A nanobody interface with a NIPSNAP domain-containing protein

The target was a NIPSNAP domain-containing protein. Its site comprised a helical surface rich in charged residues, adjoining loops and a neighbouring strand.

Target sequence: MITCVVHYKIDPDKLADFERFSRAWIYLVNKHKGQHHGYFLPSEGASDVALALFSFESLAAYEQYRTRFGKDKEFIAADKIRDESGCVIRYERTFMRPLLPNEVDGPPDGWQK

Starting nanobody sequence: QVQLVESGGGLVRPGGSLRLSCAASGSISSFDKMGWYRQAPGKQRELVARIYDSGIADYADSVKGRFTISRDNAKNAVYLQMNSLKPEDTAVYYCNAYLFDIIDYNYWGQGTQVTVSS

All structures and binding effects described here were predicted by computation, and none was measured. Numbering runs sequentially along each chain and follows no antibody scheme. Every replacement was made in the binder, on the running best, and contact partners belong to the target.

The first variant, p.Tyr98Leu, altered a CDR3 tyrosine that hydrogen-bonded to target Tyr91. It ranked level with the starting design, which was kept. Leucine only grazed Tyr91 and several surrounding contacts shifted, suggesting that the hydrogen bond was dispensable.

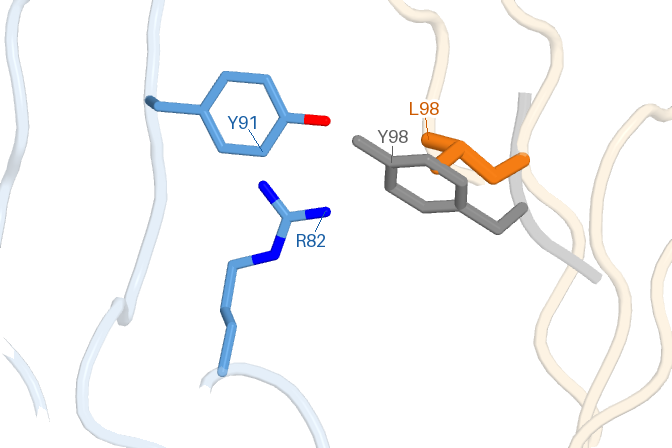
Binder p.Tyr98Leu is shown with the old side chain in gray, the new one in orange, and target Arg82 and Tyr91 in blue. Dashes in these pictures mark polar contacts in a single prediction; a bond that most other predictions lack is treated as absent in the text.

In p.Asp101Tyr, the replaced CDR3 aspartate had bonded through its backbone to target Arg93. The variant ranked worse and was dropped. Tyrosine made only marginal contact with Arg66 and Arg93, and binder Phe100 lost its packing against Tyr91, so a bulky ring here probably disturbed the loop's fit.

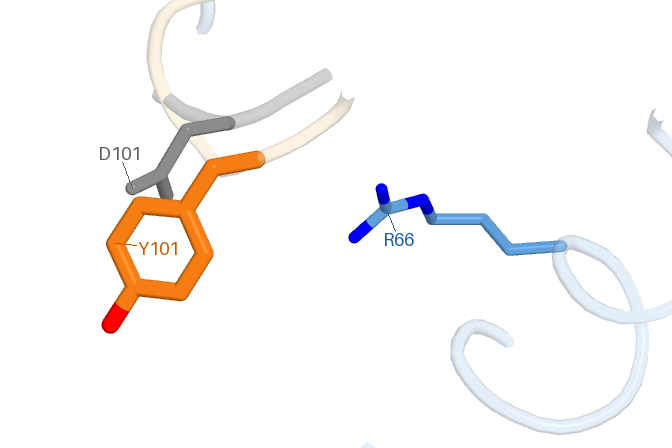
Binder p.Asp101Tyr is shown beside target Arg66.

The variant p.Tyr52Met + p.Asp58Lys + p.Phe100Trp spanned CDR2 and CDR3. Binder Tyr52 had rested on Phe69, Gly70 and Ile76 and bonded to Asp79, Asp58 had formed a salt bridge with Lys80, and Phe100 had lain against Arg66, Tyr91 and Arg93. It ranked far worse and was discarded. No reliable binding arrangement emerged. Repulsion between the new lysine and target Lys80 was plausible, but could not be separated from the other changes.

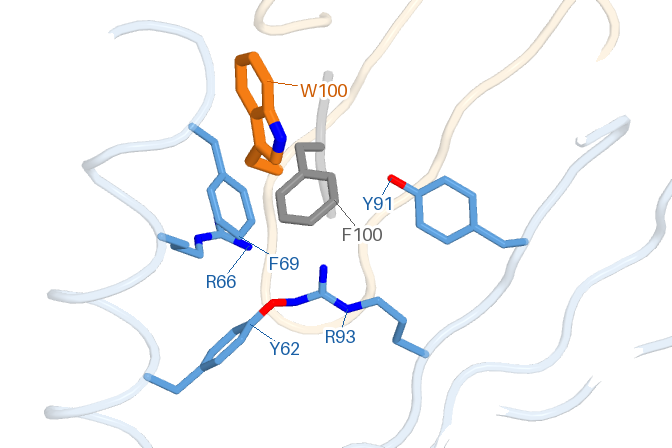
Binder p.Phe100Trp is shown among target Tyr62, Arg66, Phe69, Tyr91 and Arg93.

With p.Ser54Asp, an acid replaced a CDR2 serine that hydrogen-bonded to the backbone of target Gly70. The result ranked far worse and was not kept. The nanobody could not be placed with confidence, perhaps because aspartate cannot donate a hydrogen bond as serine does, and its charge is costly to bury.

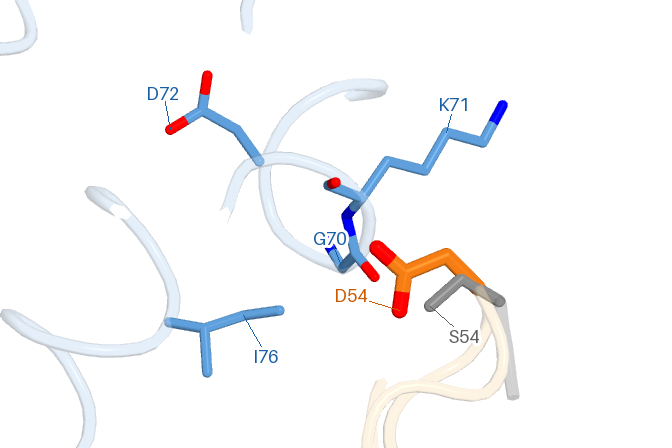
Binder p.Ser54Asp is overlaid on the earlier design's pose, with target Gly70, Lys71, Asp72 and Ile76.

The replacement p.Tyr98Val exchanged the hydrogen-bonding partner of target Tyr91 for a short, branched residue. The ranking hardly moved, and the starting design stayed. Valine made no lasting target contact, again implying that this position contributed little.

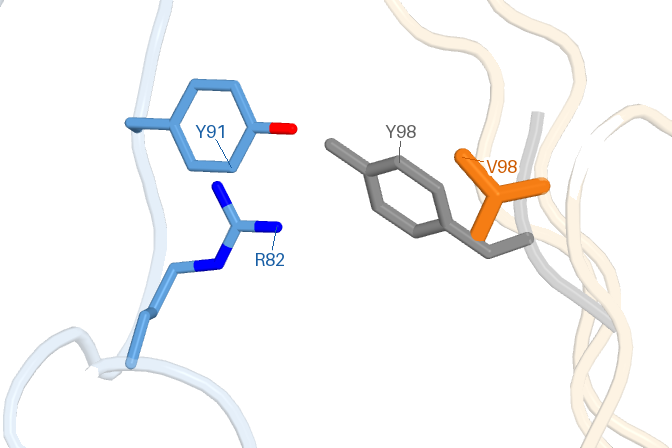
Binder p.Tyr98Val is shown with target Arg82 and Tyr91.

Further along CDR3, p.Ile103Arg changed an isoleucine that only brushed target Tyr91 and Glu92. This variant ranked better and became the running best. Arginine packed against Glu92, while binder Tyr98 engaged Arg82 and the backbone of binder Asp101 gained a bond to Tyr91. A long, positive side chain probably suited the nearby glutamate, although no salt bridge appeared.

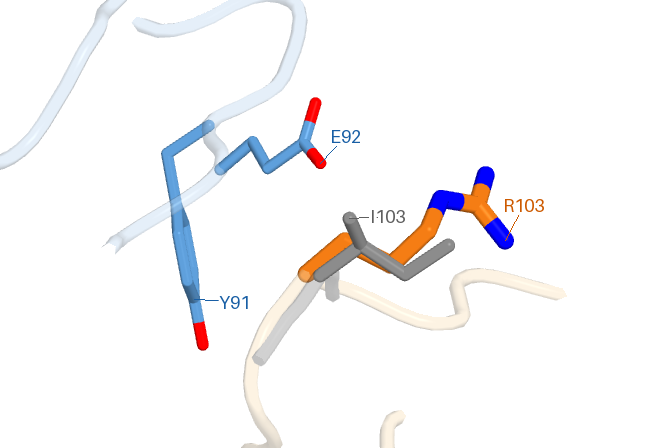
Binder p.Ile103Arg is shown beside target Tyr91 and Glu92.

Next came p.Arg50Asn + p.Tyr52Phe + p.Asp101Ser. Binder Arg50, in CDR2, had formed salt bridges with Asp79 and Asp83, bonded to the Ile76 backbone and leaned on Lys80. Tyr52 had bonded to Asp79, and the Asp101 backbone to Tyr91 and Arg93. The combination ranked far worse and was set aside. Asn50 merely hydrogen-bonded to Asp83, Phe52 kept its packing without the Asp79 bond, and Ser101 held only Arg93. Lost charge pairing was a likely contributor, though not isolated here.

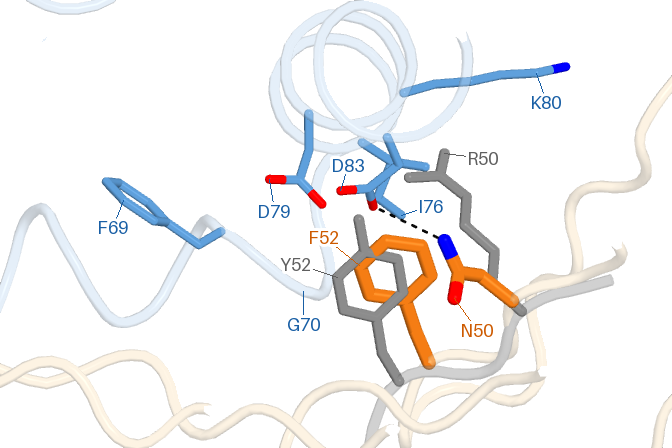
Binder p.Arg50Asn + p.Tyr52Phe is shown with target Phe69, Gly70, Ile76, Asp79, Lys80 and Asp83.

The variant p.Ile28Thr + p.Lys33Arg + p.Phe100Asp reached into CDR1, where Ile28 had no stable contact and Lys33 paired with target Asp79 and Asp83. Binder Phe100 had bonded through its backbone to Arg66. It ranked far worse, leaving the running best in place. Thr28 remained uninvolved, Arg33 kept the pairing, and Asp100 added salt bridges to Arg66 and Arg93 and a bond to Tyr91. However, binder Arg50 lost its bridge to Asp79, and binder Tyr98 left Arg82. These mixed changes did not clearly explain so large a decline.

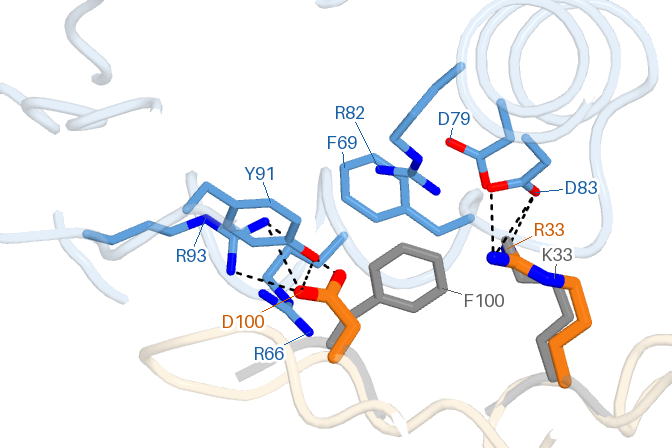
Binder p.Lys33Arg + p.Phe100Asp is shown with target Arg66, Phe69, Asp79, Arg82, Asp83, Tyr91 and Arg93.

In p.Phe100Tyr, a hydroxyl was added to the residue whose backbone bonded to target Arg66. The variant ranked about the same and was not adopted. Tyrosine kept that bond, packed against Phe69 and hydrogen-bonded to Asp79 and Arg82. These gains may only have repaid the cost of removing water from the polar groups.

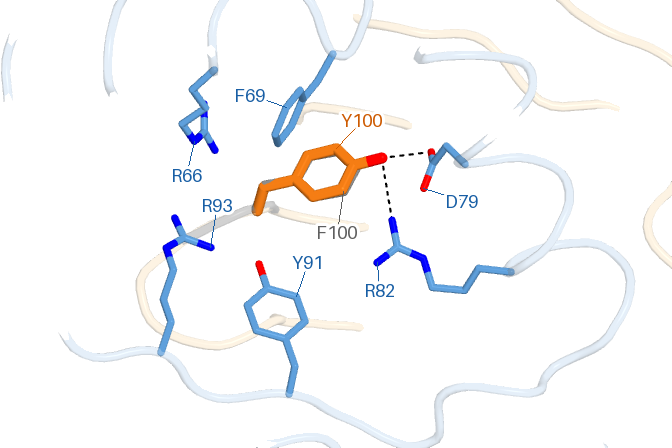
Binder p.Phe100Tyr is shown among target Arg66, Phe69, Asp79, Arg82, Tyr91 and Arg93.

The variant p.Tyr52Phe + p.Tyr59Ser + p.Phe100Tyr joined that replacement to two in CDR2. Binder Tyr52 had contacted Gly70, Ile76 and Asp79, Tyr59 had scarcely reached Lys80, and Phe100 had bonded to Arg66. It ranked better, and all three replacements were carried forward. Phe52 stayed against Gly70 and Ile76, the Ser59 backbone bonded to Lys80, and Tyr100 packed against Arg66 and Phe69 while bonding to Asp79 and Arg82. Binder Asp58 lost its salt bridge to Lys80. Since p.Phe100Tyr alone had been neutral, the gain presumably required at least one of the CDR2 changes.

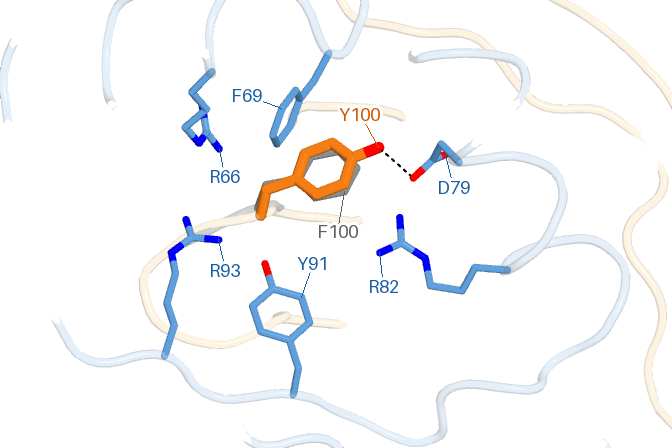
The p.Phe100Tyr replacement of this variant is shown with target Arg66, Phe69, Asp79, Arg82, Tyr91 and Arg93.

The variant p.Asp101Gly + p.Ile102Asp + p.Asp104Met altered CDR3 where it followed the target strand. The backbone of binder Asp101 had bonded to Tyr91 and Arg93, and that of Ile102 to Arg93, while Asp104 had lain against Arg90 and Tyr91 and bonded to the latter's backbone. Ranking better, it became the running best. Gly101 and Asp102 preserved their backbone bonds, and Met104 kept the packing while pairing backbone to backbone with Tyr91. Binder Arg103 traded its Glu92 contact for a backbone bond to Tyr91. Improved main-chain pairing may explain the gain, which could not be assigned to any one replacement.

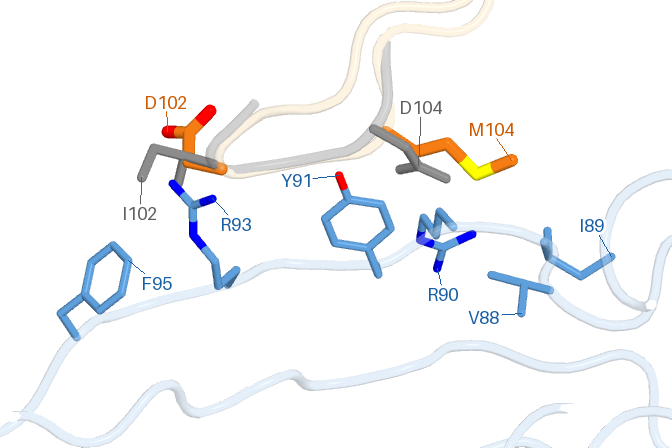
Binder p.Ile102Asp + p.Asp104Met is shown along target Val88, Ile89, Arg90, Tyr91, Arg93 and Phe95.

With p.Tyr98Lys, a positive residue replaced a ring that by then rested on target Arg82. The ranking was essentially unchanged, so tyrosine stayed. Lysine formed a salt bridge with Asp83, but binder Tyr100 shifted from Phe69 and Asp79 toward Arg82 and Tyr91, and the effects may have cancelled.

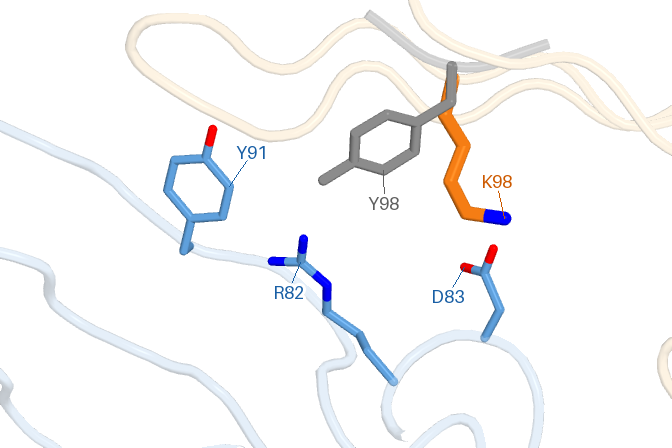
Binder p.Tyr98Lys is shown with target Arg82, Asp83 and Tyr91.

In p.Phe52Ser + p.Ile56Glu + p.Asp102Leu, the old Phe52 had covered target Gly70 and Ile76, Ile56 had touched Lys71 and Ile76, and Asp102 had paired with the Arg93 backbone. The variant ranked far worse and was rejected. No dependable complex was modelled. Loss of the nonpolar cover over Ile76 was a reasonable but unisolated explanation.

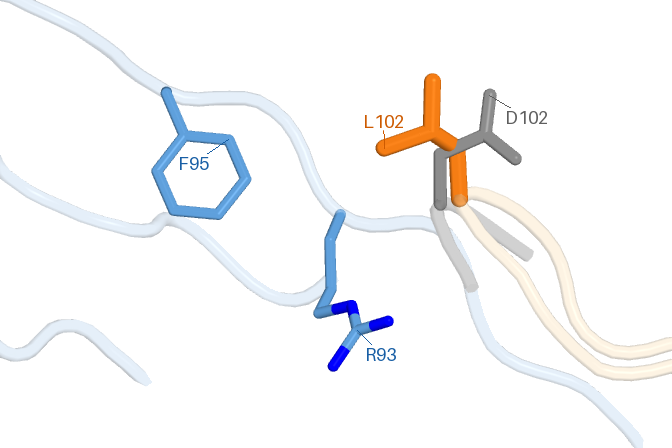
Binder p.Asp102Leu is shown beside target Arg93 and Phe95.

The replacement p.Arg50Phe put a ring in place of the arginine that bridged target Asp79 and Asp83 and contacted Ile76 and Lys80. It ranked far worse, and arginine was retained. Phenylalanine still packed against Ile76 and Lys80 but could not pair with the aspartates, and binder Lys33 also lost its bridge to Asp79. Packing alone apparently could not substitute for positive charge here.

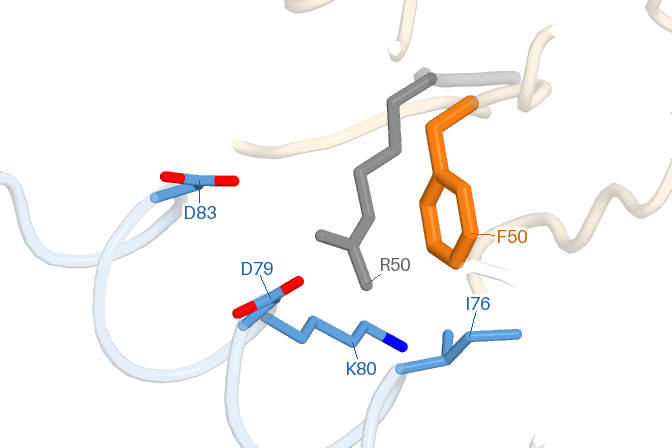
Binder p.Arg50Phe is shown with target Ile76, Asp79, Lys80 and Asp83.

The variant p.Phe52Tyr + p.Ser54Tyr + p.Gly101Val enlarged three binder residues. Phe52 had lain on Gly70 and Ile76, Ser54 had bonded to Gly70, and Gly101 to Tyr91 and Arg93. It ranked far worse and was not pursued. Its placement on the target was uncertain. Because earlier designs had accommodated Tyr52, crowding at binder position 54 or 101 seemed the likelier cause.

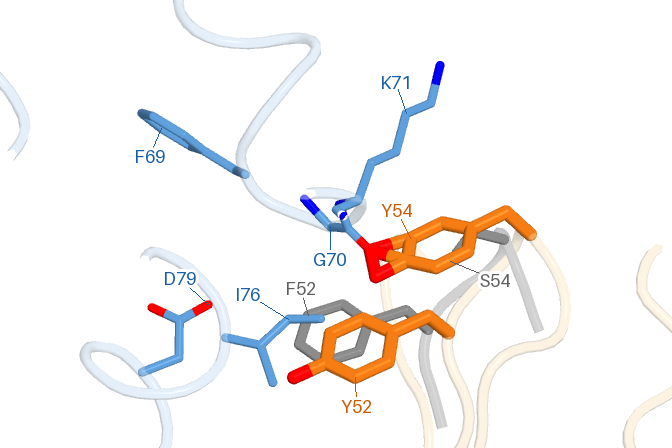
Binder p.Phe52Tyr + p.Ser54Tyr is shown with target Phe69, Gly70, Lys71, Ile76 and Asp79.

In p.Arg50Tyr + p.Asp58Tyr + p.Tyr100Ile, the old Arg50 had paired with target Asp79 and Asp83, Asp58 had rested on Lys80, and Tyr100 had contacted Arg66, Phe69 and Asp79. This combination ranked far worse and was dropped. It yielded no trustworthy pose. The outcome was consistent with a need for Arg50, although the other replacements may have contributed.

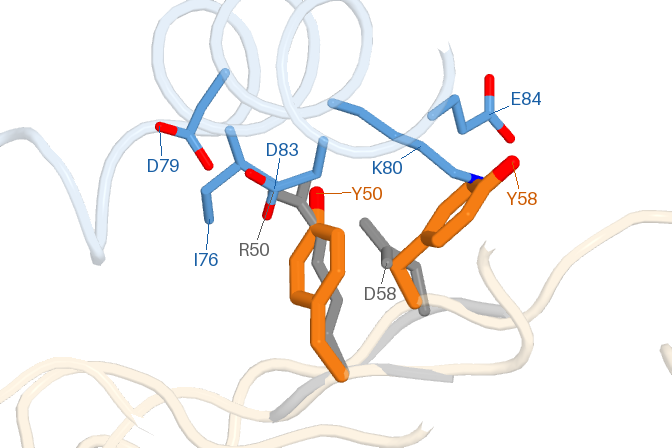
Binder p.Arg50Tyr + p.Asp58Tyr is overlaid on the earlier design's pose, with target Ile76, Asp79, Lys80, Asp83 and Glu84.

The variant p.Tyr100Gly + p.Gly101Ser + p.Arg103Lys changed the ring touching target Arg66, Phe69 and Asp79, the glycine bonded to Tyr91 and Arg93, and the arginine bonded to Tyr91. It ranked on a par with the running best, which was kept. Gly100 and Ser101 preserved their backbone bonds and Lys103 packed against Glu92, while binder Met104 lost its main-chain bond to Tyr91. In this setting, the ring appeared dispensable.

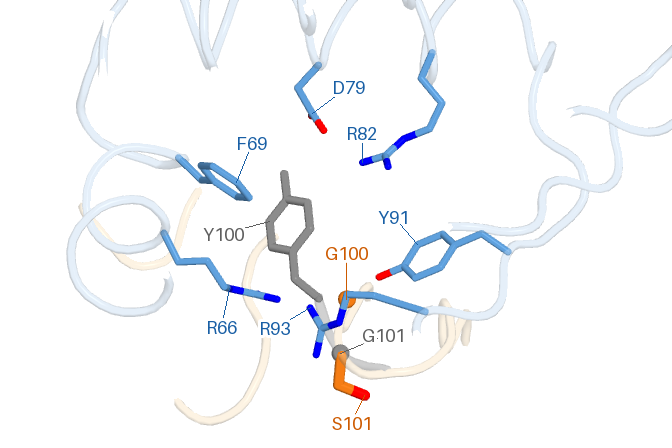
Binder p.Tyr100Gly + p.Gly101Ser is shown with target Arg66, Phe69, Asp79, Arg82, Tyr91 and Arg93.

The best design overall carried p.Tyr52Phe + p.Tyr59Ser + p.Phe100Tyr + p.Asp101Gly + p.Ile102Asp + p.Ile103Arg + p.Asp104Met. It ranked far better than the start, and its interface was predicted with confidence.

Final nanobody sequence: QVQLVESGGGLVRPGGSLRLSCAASGSISSFDKMGWYRQAPGKQRELVARIFDSGIADSADSVKGRFTISRDNAKNAVYLQMNSLKPEDTAVYYCNAYLYGDRMYNYWGQGTQVTVSS

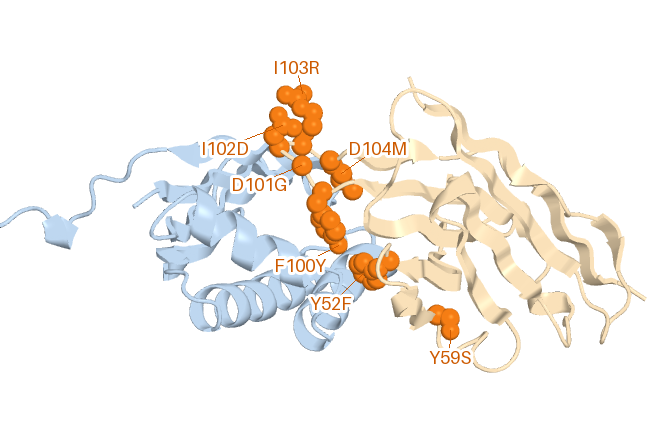
The whole final complex is shown with the target in pale blue, the binder in pale orange and the side chains that differ from the start as orange spheres.

On the helical surface, the predictions favored positive side chains facing target Asp79 and Asp83, supplied by binder Lys33 and, with the clearest evidence, Arg50. They also favored an aromatic residue at binder position 52 and a nonpolar one at 56 over target Ile76, though these were varied only in combinations. At binder position 54, they preferred a small hydrogen-bond donor beside target Gly70.

Along the strand, the predictions favored backbone bonding from binder positions 101 to 104 to target Tyr91 and Arg93. The best arrangement had a small residue at 101, a positive one at 103 near target Glu92, and methionine at 104. Binder position 98 was permissive, and position 100 accepted phenylalanine, tyrosine or, alongside other replacements, glycine. The changes to avoid were removing the charge at 50, placing an acid at 54, and adding bulk at 101 or possibly 54. Extra salt bridges did not by themselves ensure better predicted binding.